# Designing a minibinder against Aquisalinus MraZ

The binding site on the transcriptional regulator MraZ from Aquisalinus posed a problem of mixed chemistry. Glutamates lay among leucines and phenylalanines on a helical surface, next to strands and loops bearing both charged and nonpolar groups. A binder had to cover the nonpolar parts without stripping water from polar groups and leaving them unpartnered.

Target sequence: MALATEIAGEARSAGEVQFLGTFTNKLDSKGRLSVPADFRKMLLGANPDFDGFICARSLTRPVLECGGPALLDHFMRQVSSIDEFDEDRELIEEAFLASSQRLFFDETGRVSMPAEMREHCGLTTHATLVGRRGIFQIWHPDAYKQRMDKLGGVIARHSETMRARTLPSMEKARQEKGGRRDG

Starting minibinder, 72 residues: SSAADNALDVMLQQAESMDLSPELRERIRRAIAEFRAEVRAAGDSISPEERRRRGMRLARSLFVAVMREPRQ

All structures and binding changes were computed, not measured in the lab. Each trial made substitutions in the best design so far, called the template, and was compared with it.

## Helix 1 and the two ends of helix 3

In trial 1, grafting E49W/M56Y onto the starting design greatly loosened its predicted grip on the target. Both positions lay in binder helix 3, where Glu49 had rested against target Phe85, and Met56 against target Glu90 and Glu93. The variant could not be placed reliably, so its contacts were unknown. A rigid ring may have fitted poorly where flexible methionine had lain along the glutamates, but the tryptophan could also have been responsible. Neither substitution was kept.

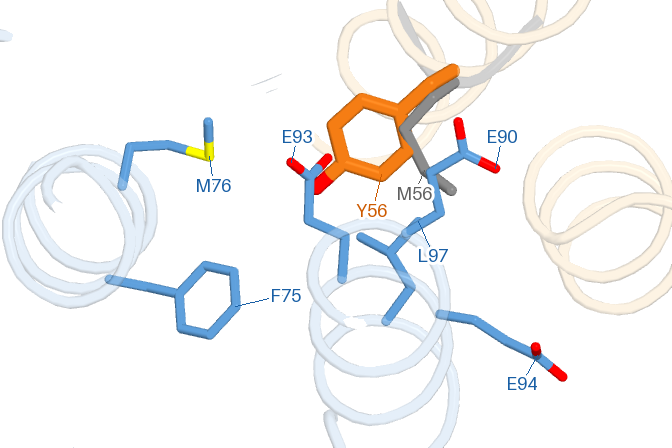
M56Y laid onto the earlier design's pose, with the old side chain gray, the new one orange and target residues, including Glu90, Glu93 and Glu94, blue. Each close-up shows one of several predicted models, with close polar atoms joined by dashes; the text counts only contacts that most of the models share.

In trial 2, the predicted effect of N6T on binding was strongly detrimental. Asn6, in binder helix 1, had touched target Glu94, and with threonine there no dependable binding arrangement emerged. Threonine holds its polar group closer to the backbone and suits helices only modestly, so it may have lacked the reach to engage the glutamate. Asn6 stayed in the template.

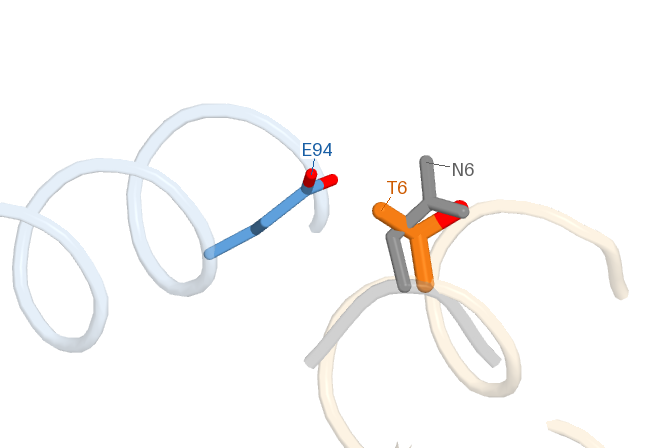
N6T beside target Glu94.

Carrying V64Y, the modelled complex in trial 3 appeared about as stable as the template's. Val64, late in binder helix 3, had leaned on target Ile7. Tyrosine instead met target Leu72 and hydrogen-bonded to Asp73, while the backbone of binder Val66 lost its hydrogen bond to target Arg102. The gains and losses may have cancelled, and valine was retained.

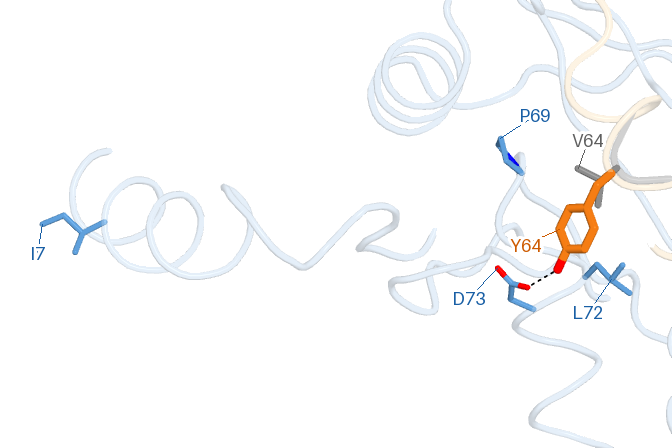
V64Y with target Ile7, Pro69, Leu72 and Asp73.

Introduced into the template in trial 4, N6S/V64I produced a large loss in predicted binding and was dropped. No trustworthy pose showed what replaced the contacts of binder Asn6 with target Glu94 and binder Val64 with target Ile7. Position 64 had tolerated tyrosine, whereas position 6 had already fared badly with a short hydroxyl side chain. Serine was therefore the likelier cause, though the pair was not separated.

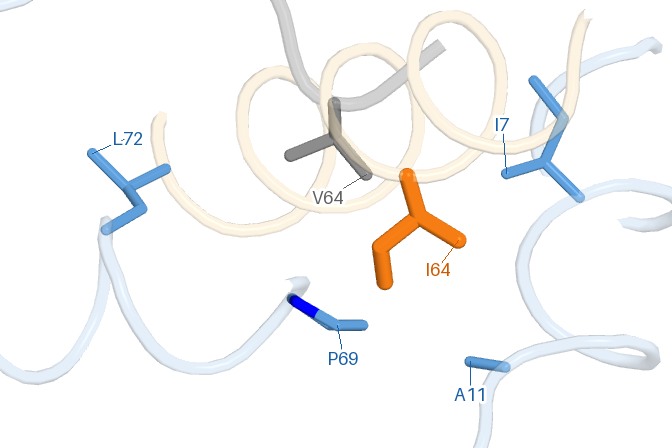
V64I with target Ile7, Ala11, Pro69 and Leu72.

Swapping in R68M in trial 5 left the design a stronger predicted binder. At the end of binder helix 3, Arg68 had only grazed target Ile7, Glu10, Asn47 and Pro69, and methionine likewise just brushed target Arg12 and Asn47. Nearby, binder Ala65 gained contact with target Ile7, and binder Met67 exchanged target Pro69 for Arg102. Removing a charge with no firm partner may have let this end of the helix settle. R68M entered the template.

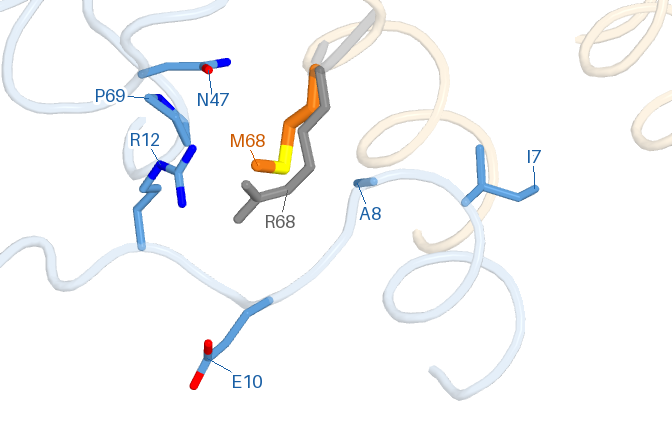
R68M with target residues including Ile7, Glu10, Arg12, Asn47 and Pro69.

## Along helix 3

In trial 6, grafting R52S/S61V onto the template loosened its modelled grip. Binder Arg52 had lain against target Glu87 and Glu90, forming salt bridges with them, whereas serine offered only a hydrogen bond to Glu90. Binder Ser61 had skimmed target Ala4, and valine found no lasting contact. Binder Met18 and Val66 also lost their interactions with target Arg102, and binder Ala65 parted from target Ile7. The lost charge pairing was a plausible cause, although it was not isolated. Both substitutions were discarded.

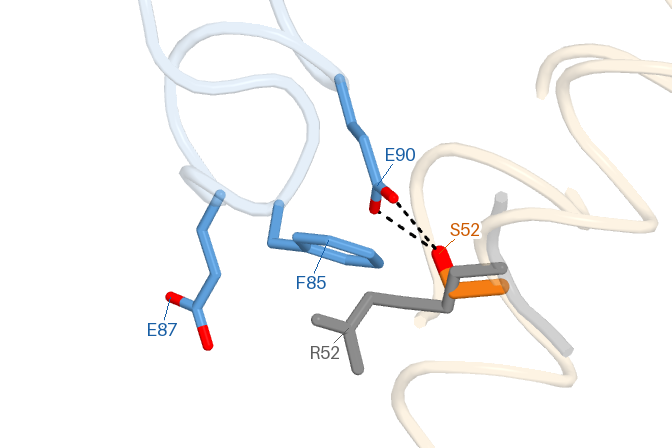
R52S with target Phe85, Glu87 and Glu90.

In trial 7, the effect of L62F/F63V on computed binding was severely detrimental. Binder Leu62 had made no consistent target contact, but its neighbor Phe63 had nestled among target Leu72, Phe96, Leu97 and Ser100. The variant had no reliable placement. Valine was probably too small to fill that largely nonpolar pocket, though the added ring at position 62 could also have disturbed the binder's own packing. The template was unchanged.

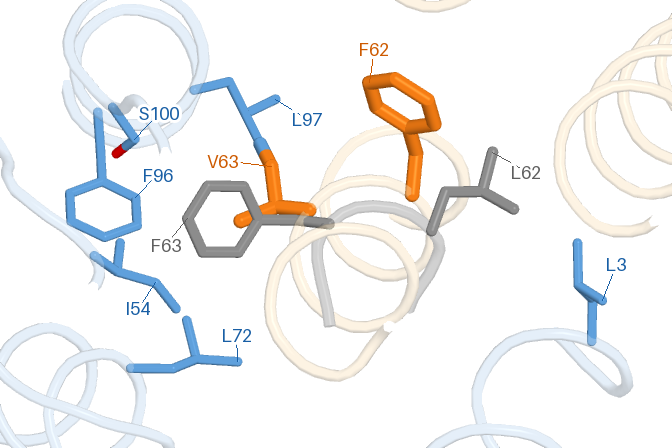
L62F/F63V with target Leu3, Ile54, Leu72, Phe96, Leu97 and Ser100.

Carrying S61L/M68D, the predicted complex in trial 8 appeared less stable than the template's, and the pair was set aside. Binder Ser61 had lightly touched target Ala4, as binder Met68 had target Arg12 and Asn47. Neither replacement held a steady contact, and the binder adopted a different pose. Aspartate is costly to bury and a poor helix former, which may have mattered, but the shift could not be assigned to either substitution.

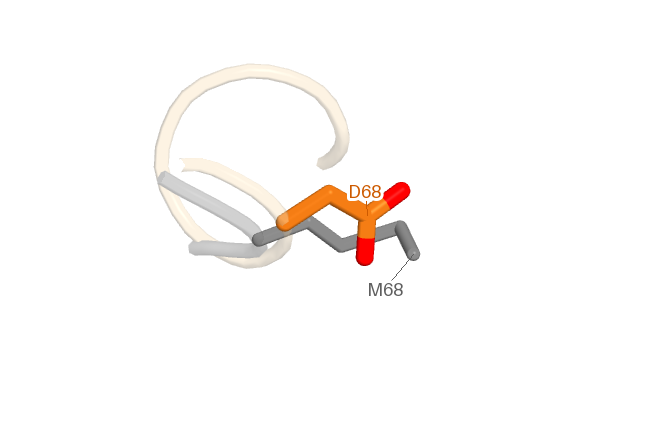
M68D, with the old binder laid onto the new pose and no target residue near enough to draw.

## Helix 1 and the target's acidic helix

Introduced into the template in trial 9, N6R/Q14R produced a gain in predicted binding. Binder Asn6 had touched and hydrogen-bonded to target Glu94, and arginine kept that contact while forming a salt bridge. Further along helix 1, Gln14 had scarcely reached target Leu97 and Ser100, whereas Arg14 hydrogen-bonded to the backbone of target Leu97, Ala98 and Ser100. Carbonyl oxygens exposed at the end of a helix are natural partners for arginine's long, positively charged side chain.

Elsewhere, binder Arg53 gained a salt bridge to target Glu84, and binder Met68 settled against target Phe50 and Ile54. Binder Phe63, Ala65 and Val66 lost interactions with target Leu72, Ile7 and Arg102, respectively. Either arginine could have supplied the benefit, and both joined Met68 in the template.

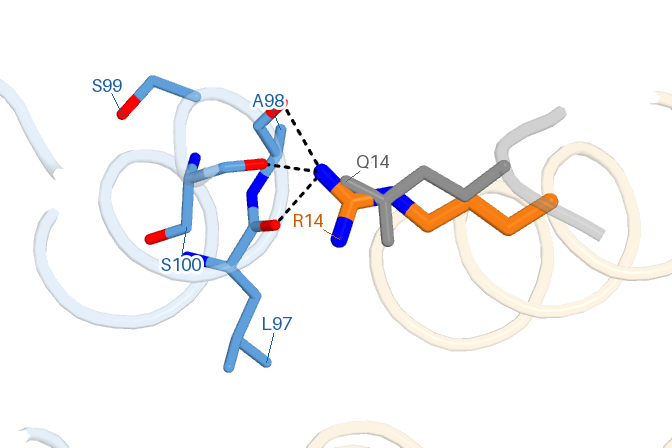
Q14R with target Leu97, Ala98, Ser99 and Ser100.

## Helix 3 and the C-terminal tail

Swapping in V66I in trial 10 left the design about as good a binder in the prediction. Binder Val66 had been in marginal contact with target Arg102, and Ile66 made a backbone hydrogen bond to it. Binder Leu58 and Val64 also came against target Ala4 and Ala11, respectively. These added contacts did not explain the neutral result, and the substitution was not adopted.

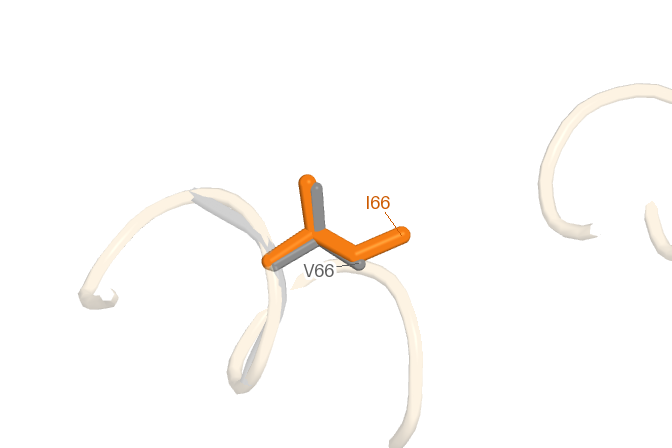
V66I, with the old binder laid onto the new pose and no target residue within drawing range.

In trial 11, grafting R53N onto the template loosened its expected hold on the target. Binder Arg53 had stretched along target Glu84 and Phe85, pairing its charge with the glutamate. The shorter, neutral asparagine hardly reached Glu84. New contacts from binder Ser61, Phe63 and Ala65 to target Ala4, Leu72 and Ile7, respectively, did not compensate. This suggested that length, positive charge or both mattered beside the target's acidic loop, and Arg53 remained.

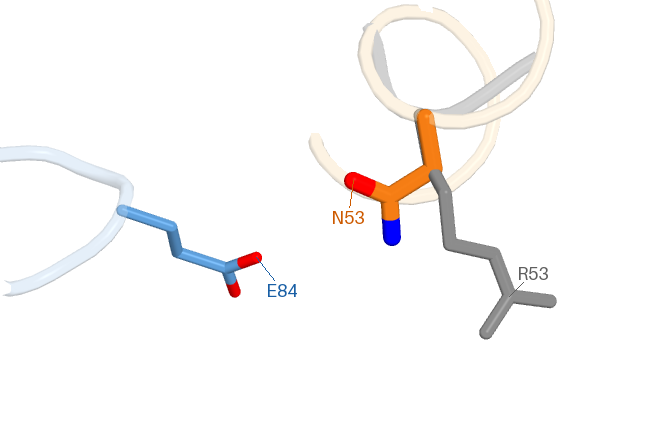
R53N near target Glu84, with the old binder laid onto the new pose.

In trial 12, the modelled effect of F63Y on binding was detrimental. Tyrosine preserved the ring's contacts with target Phe96, Leu97 and Ser100, reached Leu72 and added a hydrogen bond to Ser100. However, binder Ala3 lost its packing against target Leu91 and Glu94, as did binder Arg52 against target Glu90. Accommodating the hydroxyl may have shifted the binder, so that a local hydrogen bond came at the expense of fit elsewhere. Phenylalanine was kept.

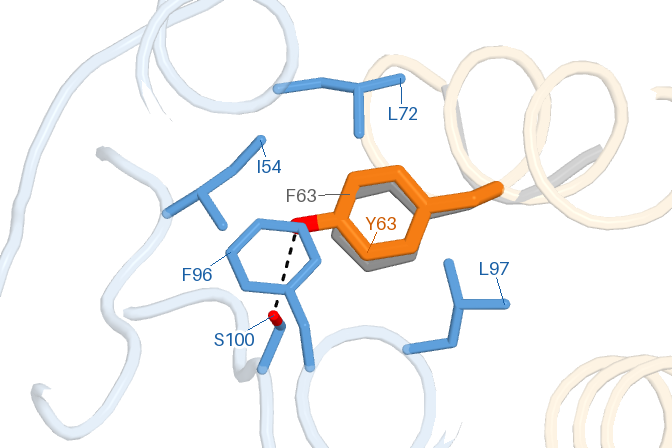
F63Y among target Ile54, Leu72, Phe96, Leu97 and Ser100.

Carrying A7Y/F63M, the computed complex in trial 13 appeared far less stable than the template's. Ala7, in binder helix 1, had sat just within reach of target Glu94 and Leu97, while binder Phe63 had pressed against target Phe96, Leu97 and Ser100. The variant's position on the target was uncertain. Tyrosine might have crowded helix 1 away, or methionine might have been a poor stand-in for a flat ring. Neither was carried forward.

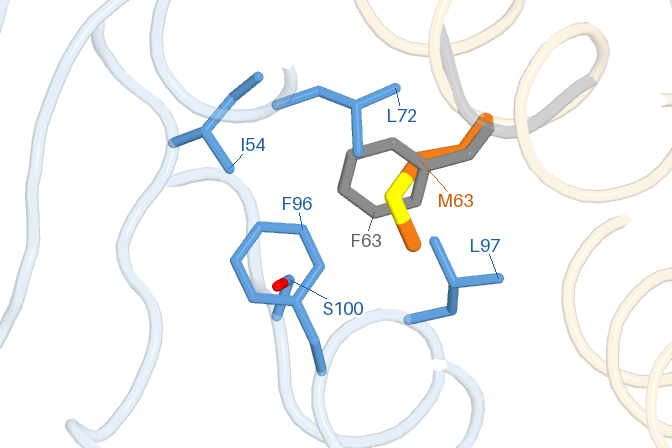
F63M laid onto the earlier design's pose, with target Ile54, Leu72, Phe96, Leu97 and Ser100.

Introduced into the template in trial 14, R60T/M68Q produced a loss in predicted binding and was rejected. Binder Arg60 had lain across target Leu72 and Met76 and formed a salt bridge with Glu93, but threonine touched only Leu72. Binder Met68 had covered target Phe50, Ile54 and Pro69, of which glutamine retained only Pro69. Although binder Phe63 regained target Leu72, both substituted positions gave up nonpolar contact. Either loss, or the missing salt bridge, could have contributed.

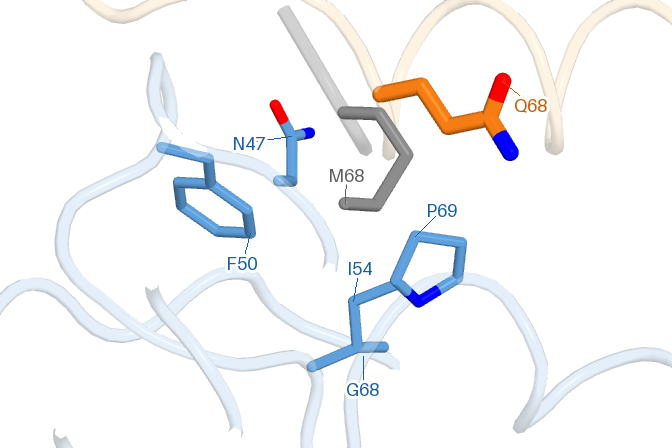
M68Q with target Asn47, Phe50, Ile54, Gly68 and Pro69.

Swapping in E49V/R71K in trial 15 left the design an about equally good predicted binder. Near the start of binder helix 3, valine rested on target Phe85 as glutamate had. In the binder's tail, lysine took over arginine's contact with target Phe104. Binder Phe63 also picked up target Leu72. Both peripheral contacts seemed open to more than one side chain, and the template stayed as it was.

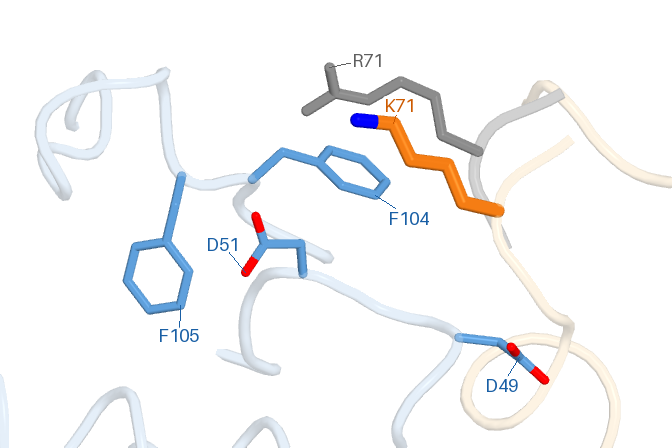
R71K with target Asp49, Asp51, Phe104 and Phe105.

In trial 16, grafting R60L onto the template improved its predicted grip. Binder Arg60 had touched target Leu72 and Met76 and paired with Glu93. Leucine gave up the salt bridge and fitted against target Met76, Glu93 and Leu97. Binder Arg57 gained a salt bridge with target Glu84, and binder Met56 and Phe63 reached target Glu94 and Ile54, respectively. This mostly nonpolar spot apparently suited a hydrophobic side chain of leucine's size better than a charged one, and the earlier threonine may have been too small and polar for it. R60L was adopted.

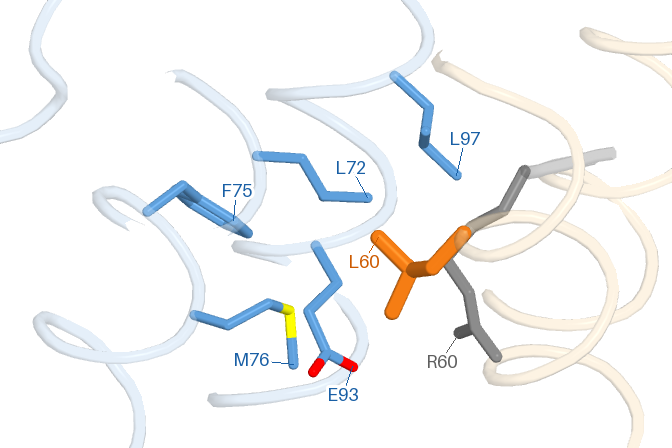
R60L with target Leu72, Phe75, Met76, Glu93 and Leu97.

In trial 17, the predicted effect of M67Q on binding was strongly detrimental. Binder Met67 had spanned target Ile54, Ser100, Gln101 and Arg102, whereas glutamine held only Ile54. Binder Arg14 lost its hydrogen bond to the backbone of target Ala98, and binder Leu60 and Phe63 parted from target Glu93 and Ile54, respectively. Because the two side chains are similar in length, the likely problem was a polar amide in a place suited to a nonpolar thioether. Met67 was retained.

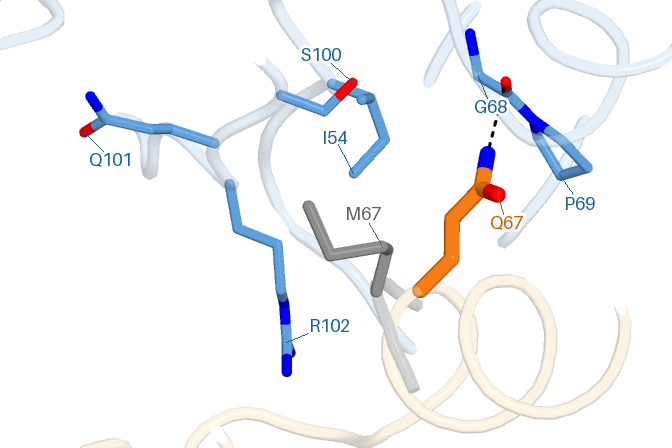
M67Q with target residues including Ile54, Ser100, Gln101 and Arg102.

## The whole interface

The best design carried N6R/Q14R/R60L/M68 in place of the starting Asn6, Gln14, Arg60 and Arg68, and was predicted to bind far better than the starting minibinder.

Final sequence: SSAADRALDVMLQRAESMDLSPELRERIRRAIAEFRAEVRAAGDSISPEERRRRGMRLALSLFVAVMMEPRQ

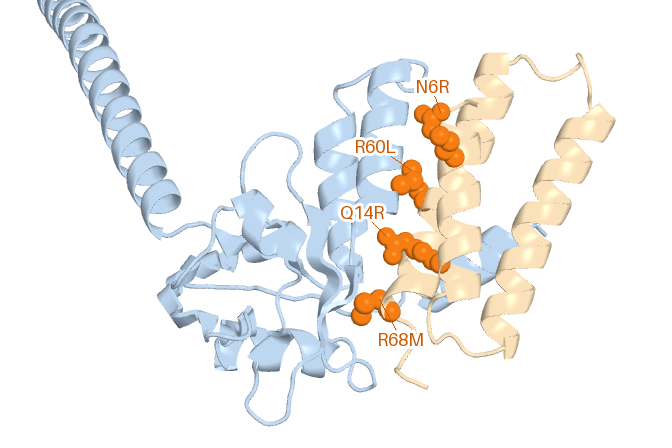
The whole final complex, with the target pale blue, the binder pale orange and side chains that differ from the start as orange spheres.

The predictions favored a nonpolar face on binder helix 3. Leu60 lay against target Met76 and Leu97, Phe63 filled the pocket around target Leu72 and Phe96, and Met67 and Met68 covered the surface around target Ile54. Single substitutions supported the choice at each of these positions.

Around that face, the predictions favored long, positively charged side chains. Binder Arg6 paired with target Glu94, binder Arg52 with target Glu87 and Glu90, and binder Arg14 with the target backbone around Leu97 to Ser100. Binder Arg53, beside target Glu84 and Phe85, was the only one of these arginines tested alone. Binder positions 49, 64, 66 and 71 each tolerated an alternative without benefit.

The changes to avoid, by these predictions, were short hydroxyl side chains at binder position 6, short neutral ones at 53 and probably 52, the tested replacements for Phe63, and polar groups at 67 and probably 68. Within the nonpolar center, a close hydrophobic fit was favored even over a hydrogen bond or salt bridge.